The target is a CAP domain-containing protein, with this sequence: MWSCKLEAAAESHSQDMAANDYFSHTGPNGAGIEQRVDNQDYVWQAVGENIAAGHTSVSAMVGGWLESPGHCRHIMNDTFTEMGMAKAEDSESRYSTYWTQTLGNPR

The starting binder is a nanobody, numbered sequentially along its chain: EVQLVESGGGLVQAGGSLRLSCAASGRTSSLIYMGWFRQAPGKERTFVARIVLSTGTTYYADSVKGRFTISRDNAKNTVYLQMNSLKPEDTAIYYCAAAARVDTGYYLMYWGQGTQVTVSS

Folding the sequences together gives this model.
Amino acid sequence: MWSCKLEAAAESHSQDMAANDYFSHTGPNGAGIEQRVDNQDYVWQAVGENIAAGHTSVSAMVGGWLESPGHCRHIMNDTFTEMGMAKAEDSESRYSTYWTQTLGNPR
Amino acid sequence: EVQLVESGGGLVQAGGSLRLSCAASGRTSSLIYMGWFRQAPGKERTFVARIVLSTGTTYYADSVKGRFTISRDNAKNTVYLQMNSLKPEDTAIYYCAAAARVDTGYYLMYWGQGTQVTVSS
């Protein structure tokens, strides 16, 4: 199920990575997914995050999280019931295109 | 596992003050922040405040900025919510929450049972 709050958290992170030219779950000020989802008023029991950079397509990202360390991801799919994704672009950044997928199990 | 015990709720007249406490116990070493959420009757649970345990950095919902202060006892896993200038719209069940890091990019939230705050006009 898609969540607009998780999408907004994902968008915030993708935009921050592109604008500040880094690729990490943790922003320059130490902020992680937990802060990003709380800032969107997402009330959760569990959250998770996947990131990608470069010209990765949406289908490659979805395929990747279903396959790579794929047995754990399948189990984690039973935990997460909601998601959102967002892309940001900055042609002057190292990877040009940054994607974030934010997963959630709401309270 | 982490257990959260809230205290300090009650009935207060508008303009008054209350101080909520939340003590965490159990496997607390993985906790990265603690905070408060609230749920008014018939409404969704919403964020109120949080404090990052390693840095002391605080965050507030716009509706409570300047009136509520979150703080912590560094020697204990206890957080406080000082609520001043209370309004009838602050009436809600207040829940303590604590976030734990499970793995890179993956977090769990522990929730308290809640404490009622009622602000009469």

Nothing here has been measured at the bench, so every structure and every change in binding is a computed prediction.

We begin with Y106T, in the binder's CDR3, and computed binding goes down sharply. Tyr106 rests against the target's Phe80, whereas with threonine the nanobody cannot be placed reliably. A short, branched side chain probably cannot replace that meeting of aromatic rings. The starting sequence remains our working design.

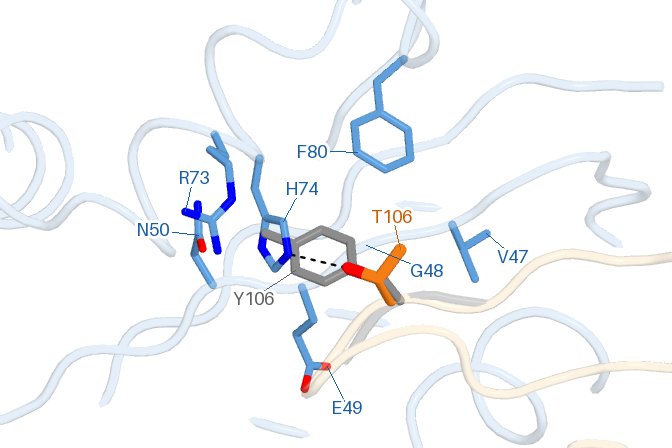
Y106T near target Glu49, His74 and Phe80, with the old side chain in gray, the new one in orange and target residues in blue. Here and below, any dashes link polar atoms that lie close in one sampled model; the text follows the consensus of the predictions, so the two can differ.

Round two, T104E, also in CDR3, is expected to enhance affinity. Threonine only grazes the target's His25, while the longer glutamate lies against it. The extra reach may be what helps, even though the binder loses some packing on target Val43 and Gln35. Glu104 joins the working design.

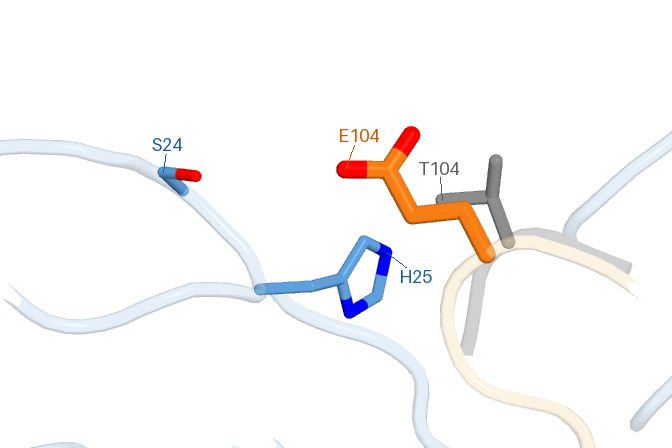
T104E beside target Ser24 and His25.

With M109Q in round three, computed binding falls steeply. Met109, in CDR3, lies against target Trp44 and Gln45 and makes a backbone hydrogen bond with the latter. Glutamine is similar in length but polar, and it leaves no dependable model of the complex. This design seems to rely on methionine's greasy contact, and we keep it.

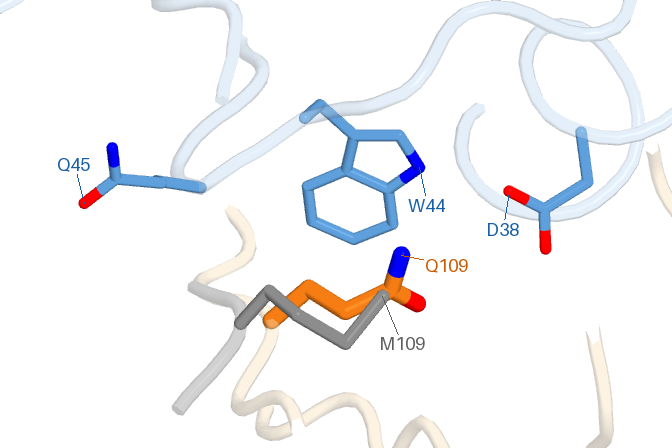
M109Q with target Asp38, Trp44 and Gln45.

Round four tries Y107L in CDR3, which is expected to reduce affinity. Tyrosine touches target Ile33, Glu34 and Trp44 and hydrogen-bonds to Glu34. Leucine keeps that packing and the backbone bond to target Val47, and now leans on Val47 too. But it cannot bond to Glu34, and the binder's Ile32, Phe37 and Ala99 lose contacts, any of which might account for the cost.

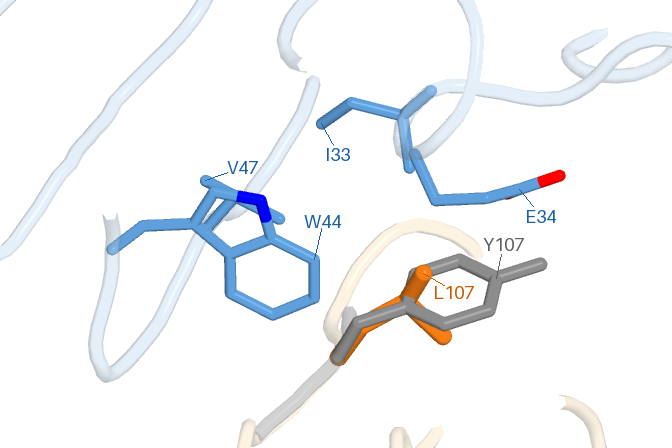
Y107L among target Ile33, Glu34, Trp44 and Val47.

In round five we move to CDR1 with Y33M, and computed binding goes far down. Tyr33 sits against Asp38, on a target helix, and hydrogen-bonds to it. Methionine touches target Glu34 instead, with no hydroxyl to offer either acid. That suggests this acidic patch prefers a polar partner.

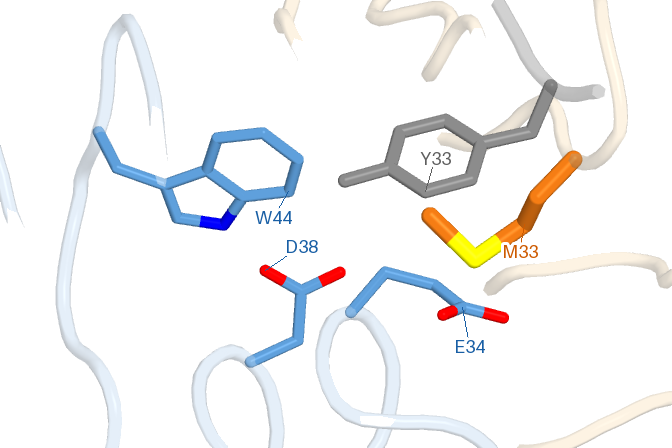
Y33M near target Glu34, Asp38 and Trp44.

M109N, in round six, is expected to reduce affinity greatly. Where methionine covers target Trp44 and Gln45, asparagine gives no trustworthy arrangement at all. Polar like glutamine and shorter still, it is presumably a poor match for the tryptophan ring.

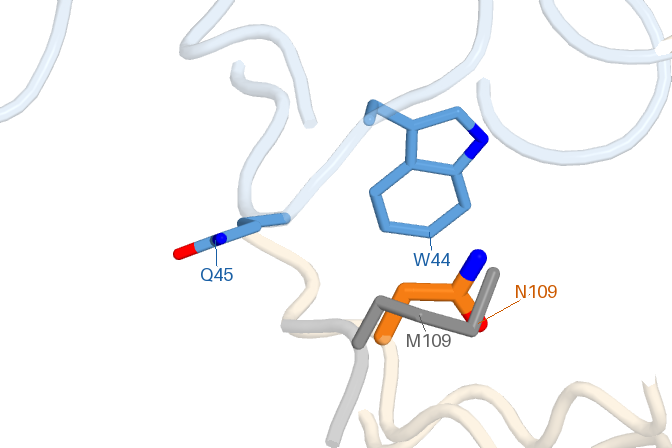
M109N beside target Trp44 and Gln45.

Round seven combines Y33F+R50I+A99S+L108I, spanning all three CDRs, and computed binding plunges. In the working design, Tyr33 hydrogen-bonds to target Asp38 and Arg50 forms a salt bridge with it, while Ala99 and Leu108 touch target Trp44 and Ala46, respectively. The variant has no reliable placement. Removing these polar partners of Asp38 is a plausible cause, but we cannot separate the four substitutions.

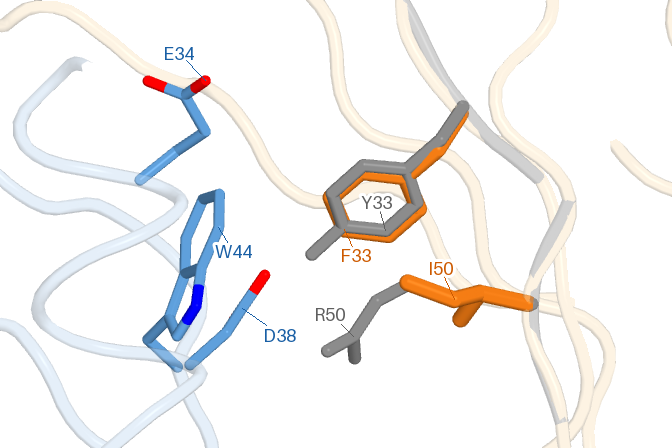
Y33F and R50I, with the variant laid onto the earlier design's pose, near target Glu34, Asp38 and Trp44.

Round eight brings T57Y, in CDR2, and computed binding goes up. Neither threonine nor tyrosine makes a consistent contact with the target here, so the contacts do not explain the gain. The working design now carries Tyr57 along with Glu104.

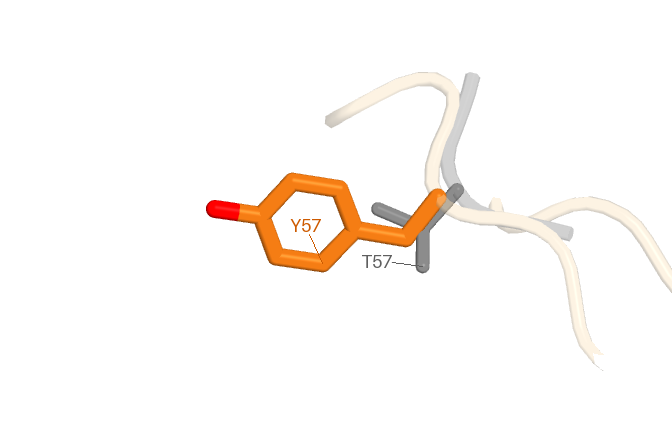
T57Y, with no target residue close enough to be drawn.

On this background, round nine repeats Y107L, which is expected to reduce affinity markedly. Leucine again fits among target Ile33, Glu34, Trp44 and Val47, and again gives up the hydrogen bond to Glu34, as the binder's Ile32 loses touch with that same residue. A new bond from binder Asp103 to target His74 apparently does not compensate.

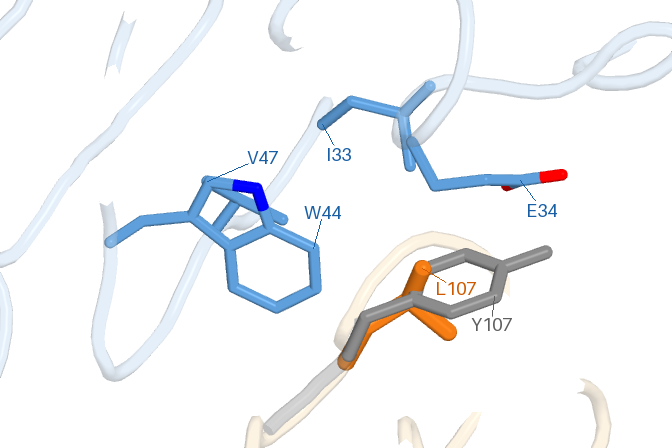
Y107L with target Ile33, Glu34, Trp44 and Val47.

For R50Q+G105S+Y106N+L108Q, in round ten, computed binding drops heavily. Beforehand, the binder's Arg50 pairs with target Asp38, Gly105 bonds backbone to backbone with target Glu49, Tyr106 meets target Asn77 and Phe80, and Leu108 rests on target Ala46. Afterward, the complex is too uncertain to read. A charge, a flexible glycine, a ring and a hydrophobic side chain go together, so none can be singled out.

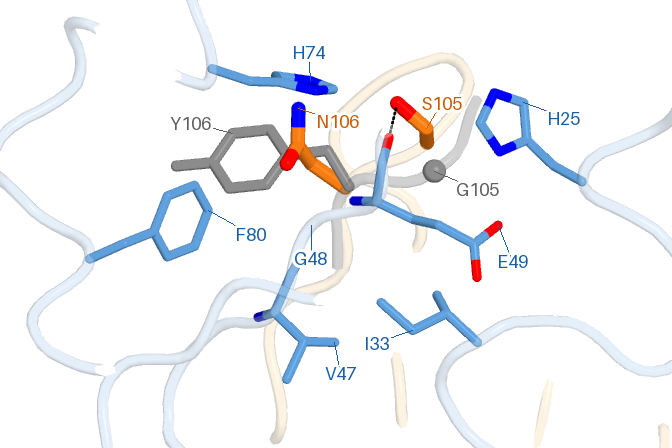
G105S and Y106N near target His25, Glu49, His74 and Phe80.

Round eleven makes Y106H alone, and we expect a large reduction in affinity. Histidine still presents a ring to target Phe80, but tyrosine's hydrogen bond to target Asn77 disappears, as does the bond from binder Tyr107 to target Glu34. In this setting, keeping the ring contact seems insufficient.

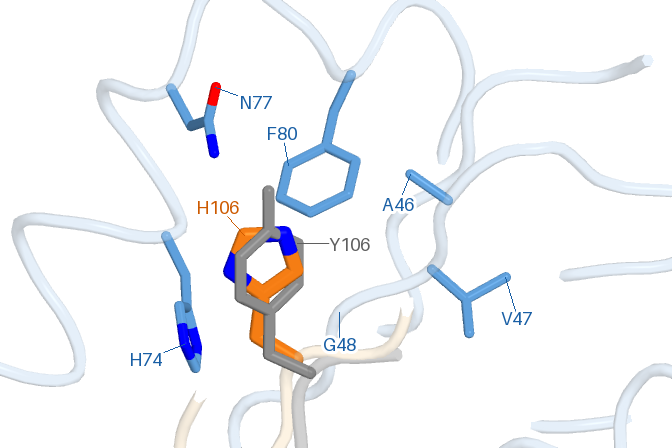
Y106H beside target His74, Asn77 and Phe80.

R50N, in round twelve, sends computed binding a long way down. This CDR2 arginine lies against target Asp38 and forms a salt bridge with it, and with asparagine no convincing complex emerges. Since only one residue changes, we have more direct reason to infer that length and positive charge matter here.

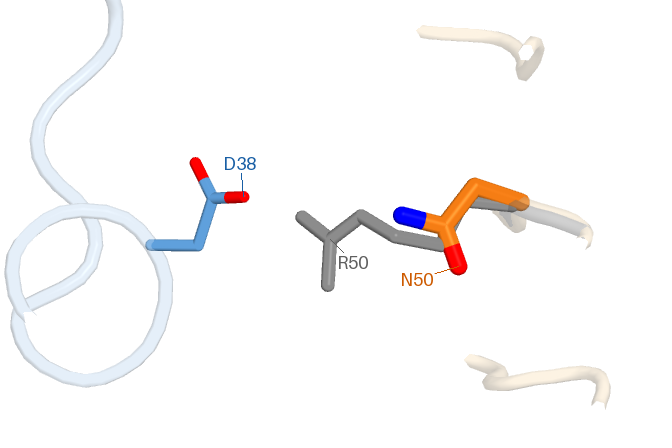
R50N near target Asp38, with the variant laid onto the earlier design's pose.

Round thirteen, Y107S, is expected to enhance affinity. Serine gives up tyrosine's contact with target Ile33, but still touches Glu34 and Trp44, hydrogen-bonds to Glu34 and holds the backbone bond to Val47. Meanwhile the binder's Arg101 gains a salt bridge with target Glu34, perhaps because the smaller side chain makes room. We carry Ser107 forward.

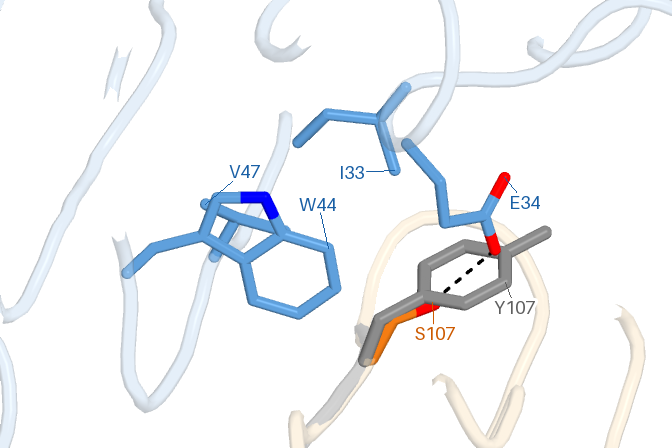
Y107S among target Ile33, Glu34, Trp44 and Val47.

In round fourteen the substitution is Y57S, and computed binding goes down sharply. Neither residue has a steady hold on the target, yet the nanobody now sits differently. Tyrosine may support the binding geometry indirectly, though the contacts cannot tell us how. It stays in the working design.

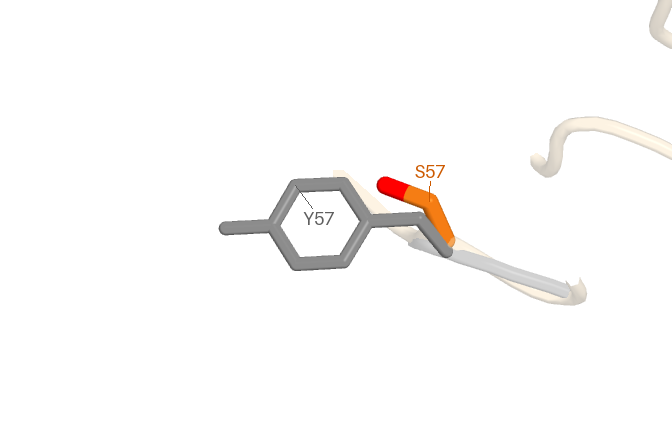
Y57S, with the old binder laid onto the new pose and no target residue close enough to be drawn.

Round fifteen, Y33M+R50K+R101K+L108E, is expected to reduce affinity substantially. Lys50 preserves the salt bridge to target Asp38, but Met33 loses tyrosine's hydrogen bond to it. In CDR3, Lys101 drops arginine's bridge to target Glu34, and Glu108 only brushes the target's Ala46, where leucine sat snugly. The blame cannot be divided, but notice that conserving a charge need not conserve a contact.

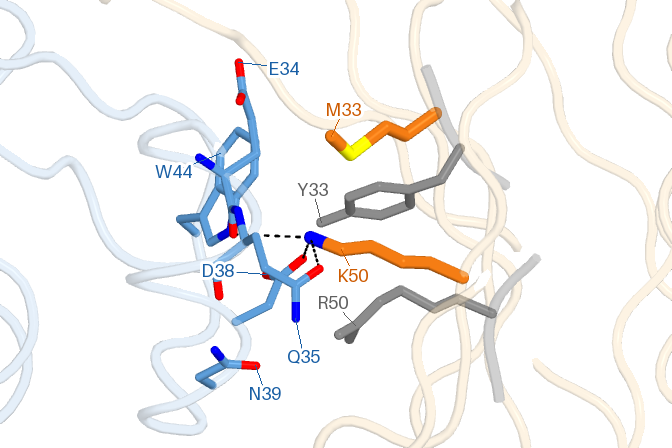
R50K and Y33M near target Glu34, Gln35 and Asp38.

We return to M109Q in round sixteen, and computed binding goes down. This time the complex is readable: glutamine keeps the contact with target Trp44 and the backbone bond to Gln45, but loses methionine's packing against Gln45. The binder's Tyr33 also loses its bond to target Asp38, so part of the cost may arise elsewhere.

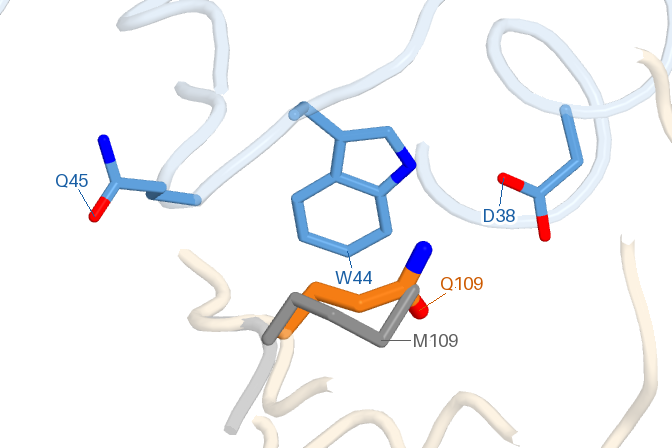
M109Q beside target Asp38, Trp44 and Gln45.

Round seventeen combines Y33S+Y106H+S107L+M109Q, and computed binding rises. Ser33 hydrogen-bonds to target Glu34, where tyrosine bonded to Asp38. Leu107 surrenders serine's bond to Glu34 but adds packing on target Ile33 and Val47. His106 stays on target Phe80, and Gln109 keeps methionine's contacts with target Trp44 and Gln45. In the framework, the binder's Arg45, Thr46 and Phe47 pick up target Val43, Asp41 and Asp38, respectively, although Arg101 in CDR3 loses its salt bridge.

Remember that His106, Leu107 and Gln109 each lower predicted affinity when introduced alone in earlier designs. One reading is that Ser33 takes over bonding to Glu34, freeing position 107 to be hydrophobic, but no variant isolates that. All four enter the working design.

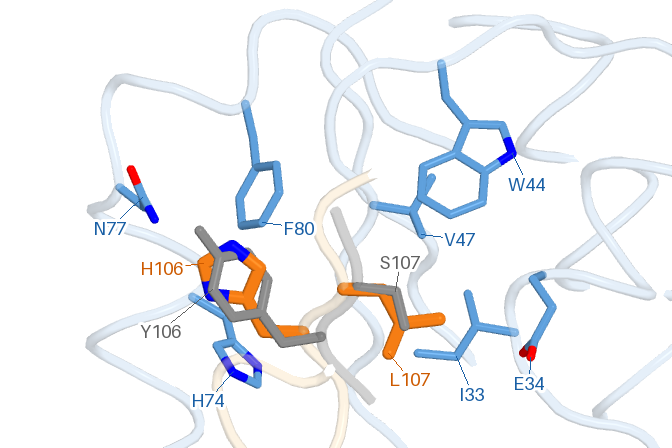
S107L and Y106H with target Ile33, Glu34, Trp44, Val47 and Phe80.

L108E, in round eighteen, leaves computed binding about where it was. Leucine's contact with target Ala46 gives way to a glancing touch along Trp44, Gln45 and Ala46, while binder Gln109 gains a hydrogen bond to the backbone of target Trp44. The changes may offset each other, or leucine may contribute little. We keep Leu108.

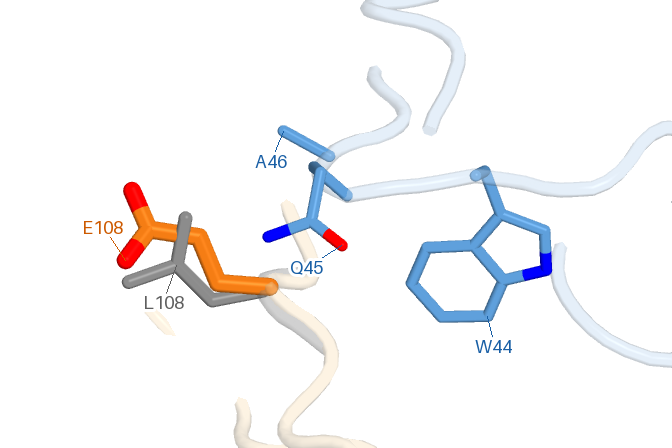
L108E alongside target Trp44, Gln45 and Ala46.

Round nineteen tries M34V in CDR1, and affinity is expected to be essentially unchanged. Neither side chain engages the target consistently. Binder Gln109 again gains the bond to target Trp44, without evident benefit, and Met34 stays.

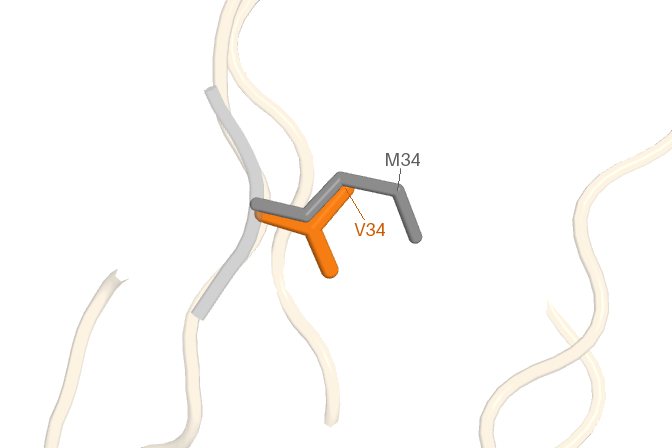
M34V, with no target residue close enough to be drawn.

The best design overall is therefore the one from round seventeen, which differs from the start by Y33S+T57Y+T104E+Y106H+Y107L+M109Q. Its computed binding is far above that of the starting nanobody, and its interface is predicted with confidence.

Here is its sequence: EVQLVESGGGLVQAGGSLRLSCAASGRTSSLISMGWFRQAPGKERTFVARIVLSTGYTYYADSVKGRFTISRDNAKNTVYLQMNSLKPEDTAIYYCAAAARVDEGHLLQYWGQGTQVTVSS

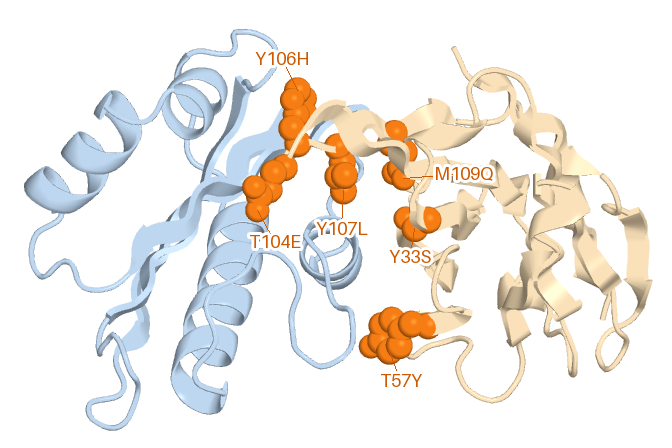
The whole final complex, with the target in pale blue, the binder in pale orange and the side chains that differ from the start as orange spheres.

So what does this target want? The predictions favor a CDR3 that runs along the target's strand, with binder positions 105, 107 and 109 making backbone bonds to Glu49, Val47 and Gln45. Around that spine, they favor a ring at 106 against target Phe80, the reach of glutamate at 104 toward target His25, and a long side chain at 109 over target Trp44. The binder's framework Phe37 and Trp111 cover target Val43, though neither is varied here.

On the acidic helix, the predictions favor a long, positive residue at binder position 50 for target Asp38, a hydroxyl at 33, and a hydrogen-bond partner for target Glu34, supplied from either 33 or 107. They also favor tyrosine at 57, which bonds to target Gln35 in the final model, although its benefit appears before that contact does. Binder positions 34 and 108 tolerate the single substitutions tried.

What they advise against is stripping the helix's acids of polar partners, shortening Arg50, removing the ring at 106 or putting asparagine at 109. And His106, Leu107 and Gln109 are favored only as a group with Ser33, so judge each side chain in the company of its neighbors.